# Side-chain substitutions in a minibinder against a DinB-like protein

The binder covered a mostly helical surface of a DinB-like domain-containing protein from a Chloroflexota bacterium. Two stretches of target helix and an adjoining loop presented nonpolar side chains among charged and polar ones. The starting design was a 74-residue minibinder. All structures and binding effects described here came from computation, not from experiment.

Target sequence: MTTQNEEFARIQSYLNAQGAKYSHPEIWERMIQTRLEFIATLKGVSAEQSKWKPSENEWSIGEIALHLLKSSRNIRTTVVRLSKELETHSENVEPPRELTNLTVDEFIKLFREDSIEWSSAIHSLPTVPPLEPTSDHSMFGELHARAWHMFQRLHDTDHMNQIKSVKESPDFPAKNDN

Starting design: SKAFEEFAKKFKELYEEVKDLSKEEQIKALEKFIEENKELWEAFKNAPKEEKREFYRKFPKSMLSFLAQLLFLD

Predicted starting complex, target first:
């Protein structure tokens, strides 16, 4: 099926083009706003709600959060190394579905820490690193440092919308009687 | 806005006061800063995204990591 490959190529082109237009601080401004919004979607989610799955094949809020957290660490490593013009390894930014016992409060703490680490890392880097070297994304192909930084915001947005969709599911459990 | 100019000035003063202290001490100072400046902090949190971005641009890179600690503290 070539339609999915054409979509991936368009995303690659978009990320590389948009990443080239903006400095790391400019991308960071947008990324942290999205990350604050993402964390807000977790606030108030109960343990029962976090483990609830819309269907057998759809992820719970906890599974989405764990996936995003793990991928975020890998993407940050890639951004830092490419911005310093260092060799990178192929990064797996699509960790497999994984059960978790972490609570939503633990996730909120971990995402706050992750976001502070992103901010520290970004602001210690050159503001406009070169467009080479690149690192291969398994789906989107070769991305330069700022394209990878732009992708982190896209990834946060995508999974934030996924969580909102889970919350809007018809059978999503009600909060505790308070 | 004038509220955000005032907030940025107070935040820069805080940074200069605590930048050489430990992370734990900096976090405690940020918690105190929020309590002492609650109205400014709430105004900032409720501001449009474009105004927040203009606010971030008032700071040198050396301060943005410290600002991130504030943004994600609450």

The starting design met the target mainly through its fourth and fifth helices. On helix 4, binder K49 and R57 formed salt bridges with target E37 and E29, respectively, while binder R53 lay against the like-charged target R30. On helix 5, binder K61 reached the target loop at L125 and T127, L64 touched target W28 and H123, and F72 lay among target I32, L36, I39, I116 and their neighbors. Each variant was made from the current lead, meaning the best design up to that point, and was compared with it.

1. A68K was predicted to diminish binding sharply. Binder A68, on helix 5, had only grazed target W28, I116 and S119, and with lysine there the complex could not be modelled with confidence. A light contact need not mean spare room: the long, charged side chain probably did not fit where a methyl group had faced a largely nonpolar surface. The starting design remained the lead.

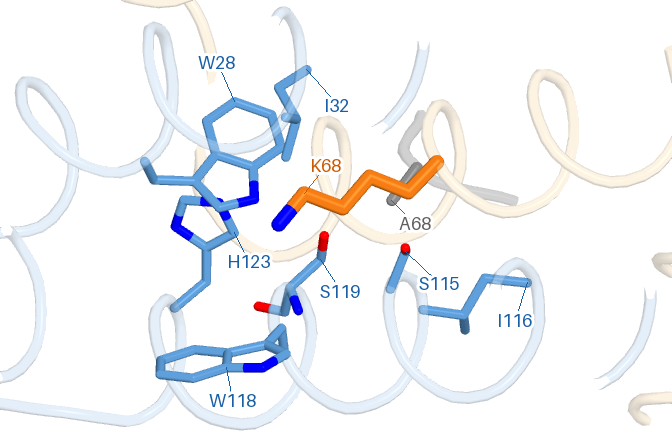
Binder substitution A68K, laid onto the earlier design's pose near target W28, I116 and S119, with the old side chain in gray, the new one in orange and target residues in blue. The close-ups each come from a single predicted structure, whose polar contacts are dashed; the discussion ignores those that don't recur across predictions.

2. F55Y/S65H/L73M was predicted to boost binding. On binder helix 5, S65 had made only marginal contact with target S119, S120 and H123, whereas H65 packed against them and hydrogen-bonded to S119. Binder position 55 had no persistent target contact with either residue, and position 73 still just brushed target R112. Elsewhere, binder R53 gained a salt bridge with target E29, and binder K61 gained contacts with target P25 and the H123 backbone. Histidine, which offers both a flat ring and polar atoms, was a plausible contributor, but this variant did not separate the substitutions. All three were carried forward.

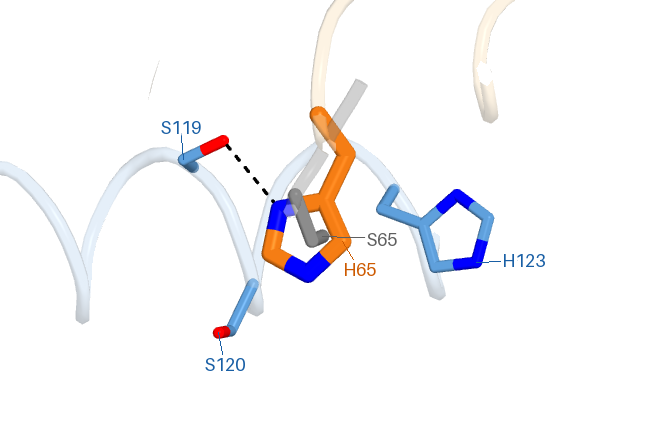
Binder substitution S65H beside target S119, S120 and H123.

3. For L71N/F72L/D74S, the prediction was greatly diminished binding. Binder F72 had spanned a broad, mostly nonpolar patch between the target helices. The smaller L72 kept target I32, R112, S115 and I116 but no longer packed against W28, R35, L36 or I39. Binder N71 still touched target L36, now with a polar group, and the terminal S74 made only faint contacts. The salt bridge from binder K49 to target E37 also disappeared. Poorer coverage of the patch may have contributed, and the lead was unchanged.

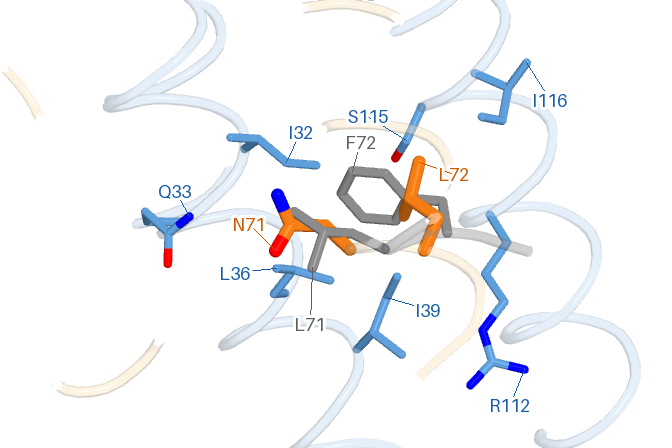
Binder substitutions F72L and L71N with target I32, L36, I39 and I116.

4. S22P/K45Q/Q69I left predicted binding about the same. Binder positions 22, in a loop, and 45, on helix 3, had no lasting target contact before or after. Binder Q69 had skimmed target I116, and isoleucine did not turn that proximity into a hydrophobic contact. The substitutions were not retained.

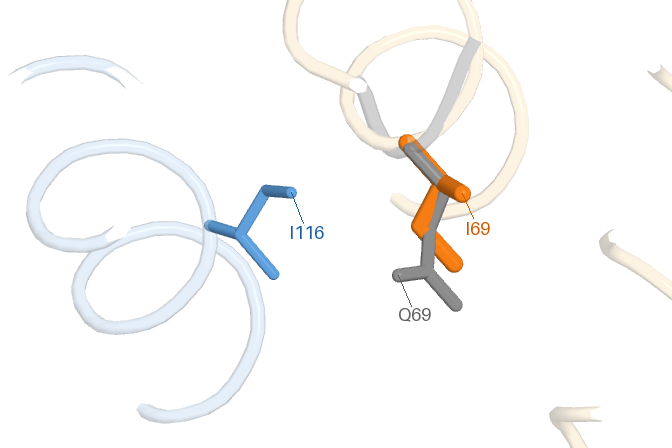
Binder substitution Q69I near target I116.

5. R53A/F72Y/M73F was predicted to diminish binding severely, and no reliable pose emerged. Alanine removed the binder side chain that had paired with target E29, tyrosine added a hydroxyl to the ring lying among target I32, L36 and I116, and phenylalanine put a rigid ring where binder M73 had brushed target R112. Burying a hydroxyl without a partner can be costly, but the responsible change could not be identified. The current lead stood.

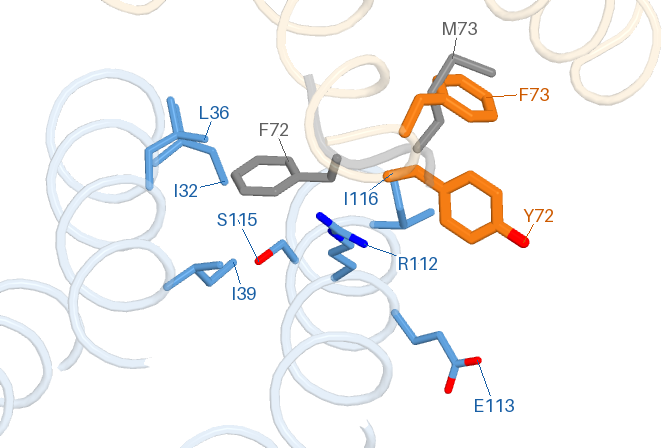
Binder substitutions F72Y and M73F near target I32, L36, R112 and I116.

6. R53W alone was predicted to diminish binding substantially. On binder helix 4, tryptophan packed against target E29 and R30 and hydrogen-bonded to the E29 backbone, replacing the arginine's salt bridge. Binder R57 paired with E29 instead but also came close to the like-charged R30. Further away, binder K49 lost its salt bridge to target E37, and binder K61 and L64 lost contact with target P25 and I32, respectively. These scattered changes suggested that the bulky ring had disturbed the seating of the binder. The variant was set aside.

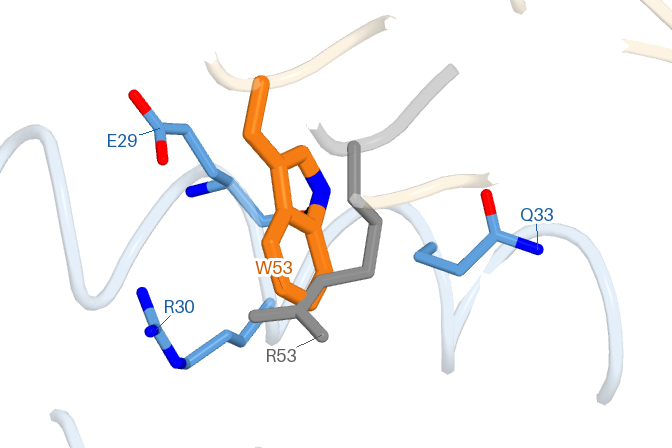
Binder substitution R53W beside target E29, R30 and Q33.

7. F59L was predicted to boost binding. This residue, in the loop between binder helices 4 and 5, made no consistent target contact as either phenylalanine or leucine, so its own contacts did not explain the gain. Along helix 4, however, K49 gained packing against target E37, Y56 against target I32, and R57 formed a salt bridge with target E29. The smaller side chain may have let that helix settle more favorably. F59L joined the three earlier substitutions in the current lead.

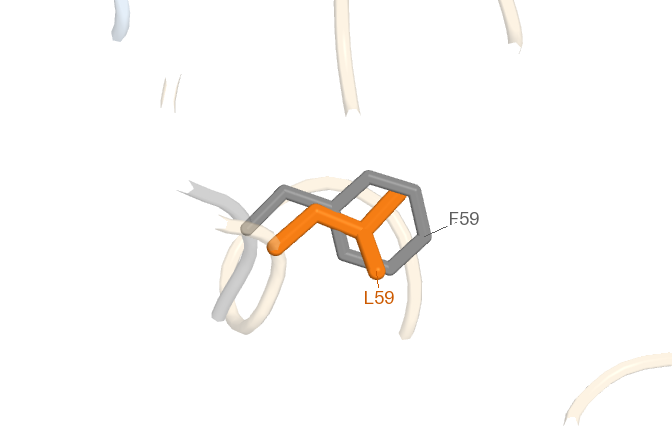
Binder substitution F59L, with no target residue close enough to be drawn.

8. With A3V, predicted binding was essentially unchanged. The position lay on binder helix 1 and did not engage the target with either side chain. Binder K49 lost its packing against target E37, and binder D74 its backbone hydrogen bond to target R112, which suggested that these were minor contacts. The lead kept A3.

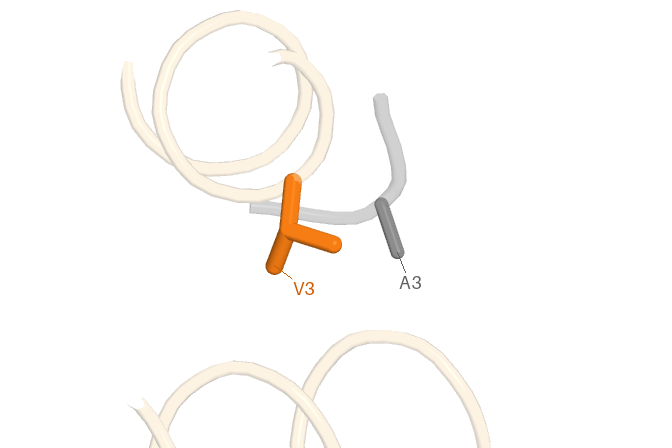
Binder substitution A3V, with no target residue within drawing range.

9. K61R/L64I/F72I, all on binder helix 5, was predicted to diminish binding markedly. R61 kept the hydrogen bond to the target L125 backbone but lost the one to the H123 backbone, along with the packing against P25. Binder I64 touched target H123 in place of I32. Binder I72, like leucine earlier, fell short of target W28, R35, L36 and I39, and the bridge from binder K49 to target E37 broke. Each substitution preserved charge or hydrophobicity, so shape appeared to matter at one or more of these sites. None was carried forward.

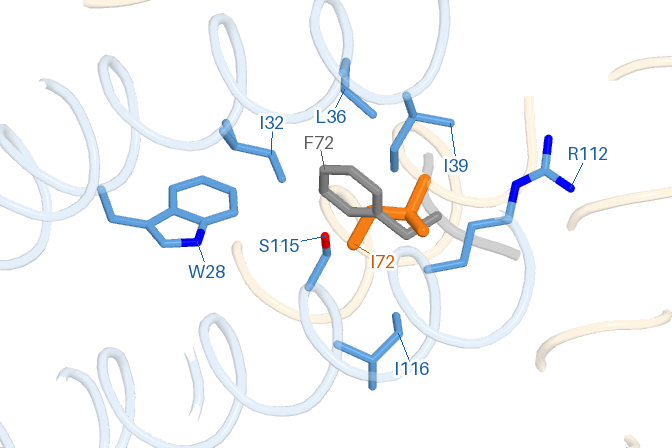
Binder substitution F72I among target W28, I32, L36, I39 and I116.

10. K49N/S62H/M73D was predicted to diminish binding. Binder K49 had packed against target Q33 and E37 and paired with the charge of E37, whereas the shorter, neutral N49 only hydrogen-bonded to them. Binder H62 gained packing and a hydrogen bond with target H123, and binder D73 had no stable contact despite the nearby target R112. The lost ion pair was a reasonable, though untested, explanation for the net decline. The current lead was kept.

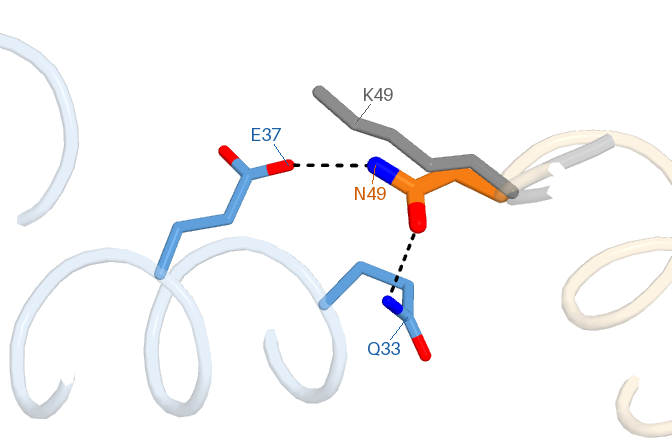
Binder substitution K49N facing target Q33 and E37.

11. E5K/A47M/R53Q made little difference to predicted binding. Binder positions 5 and 47 stayed out of steady contact with the target. Binder Q53 gave up the arginine's contacts with target E29 and R30 and rested against Q33. Losing attraction to E29 may have been offset by relief of repulsion from R30, particularly as binder R57 still paired with E29. This supported bulk, more than lost charge, as the difficulty with R53W. The lead did not change.

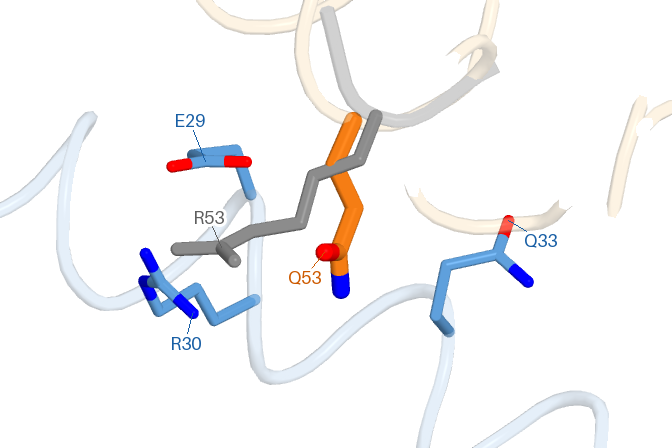
Binder substitution R53Q near target E29, R30 and Q33.

12. R53N/H65T/F72L was predicted to diminish binding by a wide margin. Binder N53 scarcely reached target E29. Binder T65 preserved the hydrogen bond to target S119 but lost the ring's packing against S119, S120 and H123. Binder L72 reached target L36 this time, yet still missed W28, R35 and I39, and binder K49 parted from target E37. All three side chains were smaller, and the reduced coverage probably mattered, though their shares could not be separated. The variant was dropped.

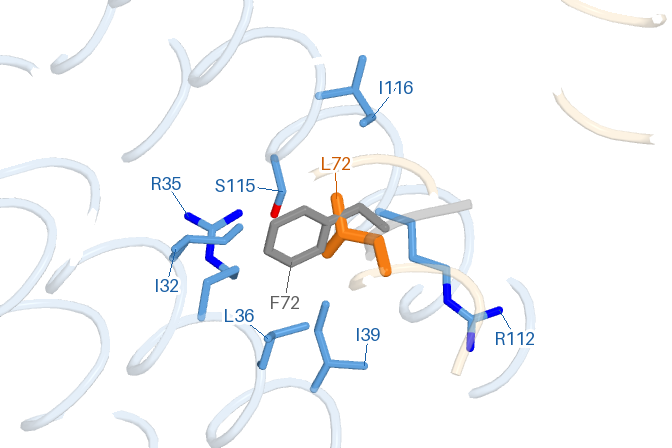
Binder substitution F72L with target I32, R35, L36, I39 and I116.

13. The single substitution H65Q was predicted to diminish binding strongly. Glutamine packed against target S120 and hydrogen-bonded to its backbone, but lost the histidine's contacts with S119 and H123. The salt bridges from binder K49 to target E37 and from binder R53 to target E29 also vanished. This variant isolated position 65 and indicated that a flexible hydrogen-bonding side chain could not stand in for the ring, consistent with the serine and threonine designs. H65 stayed in the lead.

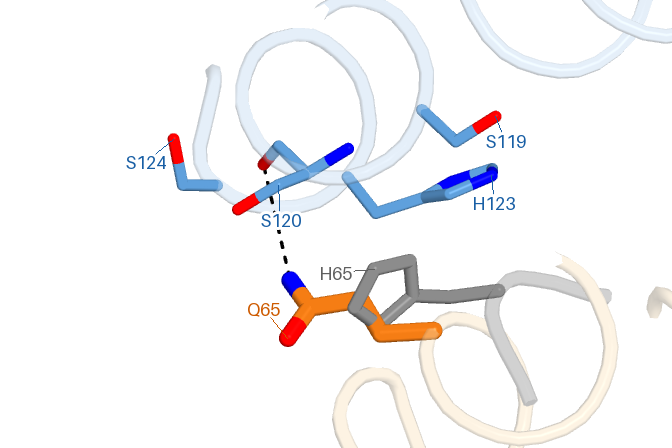
Binder substitution H65Q beside target S119, S120, H123 and S124.

14. For K52R/L64H/D74N, predicted binding was much diminished. Binder R52 gained a hydrogen bond to target Q33, and binder N74 kept the backbone hydrogen bond to target R112. Binder H64, however, left target W28 and I32, which leucine had covered, and lay against H123. The neighboring binder K61 lost target P25 and the H123 backbone, and binder R57 lost its salt bridge. A polar ring was probably a poor match for the nonpolar site, although L64H was not tested alone. The current lead was retained.

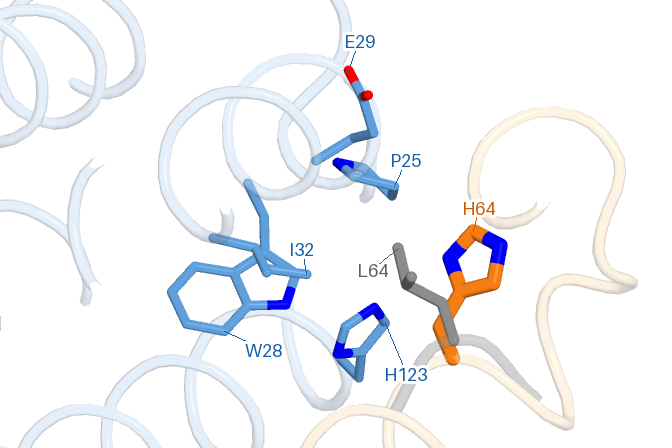
Binder substitution L64H near target P25, W28, I32 and H123.

15. K61G/A68S/F72D was predicted to diminish binding drastically, with no dependable model of the complex. Glycine removed the binder side chain that had reached the target loop and may have loosened helix 5. Serine put a hydroxyl near target W28, and aspartate brought a charge to the mostly nonpolar patch that binder F72 had covered. Any of these could have contributed, and none was adopted.

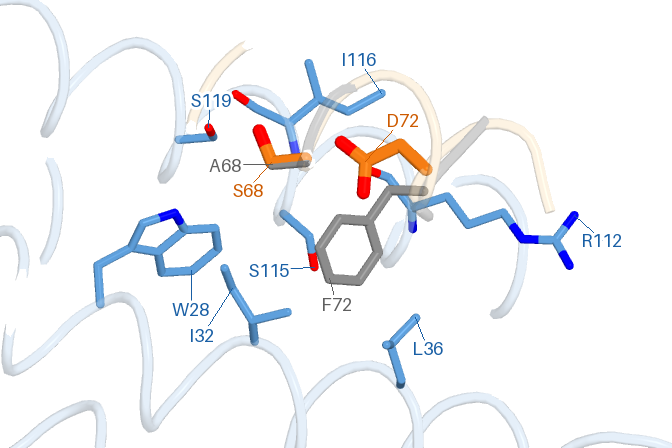
Binder substitutions F72D and A68S, laid onto the earlier design's pose near target W28, I32, L36, I116 and S119.

The best design overall was variant 7, which carried F55Y/F59L/S65H/L73M. It was predicted to bind far better than the starting design, and its interface was modelled with confidence.

Final design: SKAFEEFAKKFKELYEEVKDLSKEEQIKALEKFIEENKELWEAFKNAPKEEKREYYRKLPKSMLHFLAQLLFMD

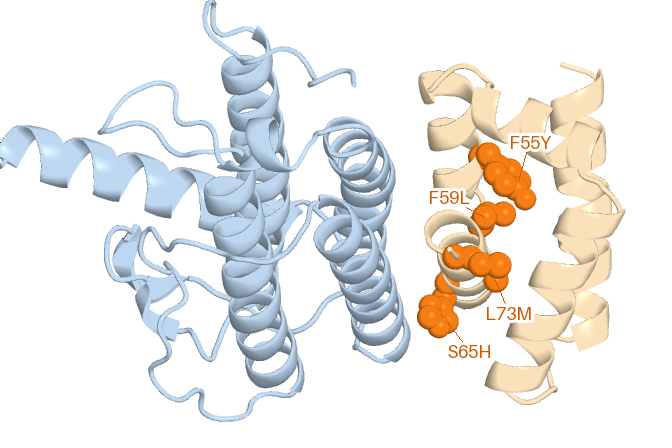
The final complex, with the target in pale blue, the binder in pale orange and side chains that differ from the start as orange spheres.

The predictions favored a binder whose helix 5 matched the target closely in shape. This meant phenylalanine at 72 on the patch around target I32, L36, I39 and I116, flanked by leucine at 64 against target W28 and I32 and leucine at 71 against target L36. They also favored lysine at 61 reaching the backbone of target H123 and L125. These positions were changed only in combinations, so the evidence for each was indirect. Single substitutions gave firmer support to histidine at 65, against target S119, S120 and H123, and to alanine over lysine at 68.

On helix 4, the favored arrangement placed positive charges at binder positions 49 and 57 opposite target E37 and E29, with arginine or glutamine at 53. Leucine at 59 was favored over phenylalanine, apparently through an indirect effect. The changes to avoid, according to the predictions, were smaller or more polar replacements for F72, a long charged residue at 68, a bulky ring at 53, and added hydrogen bonds that came at the expense of packing or the salt bridge to target E37.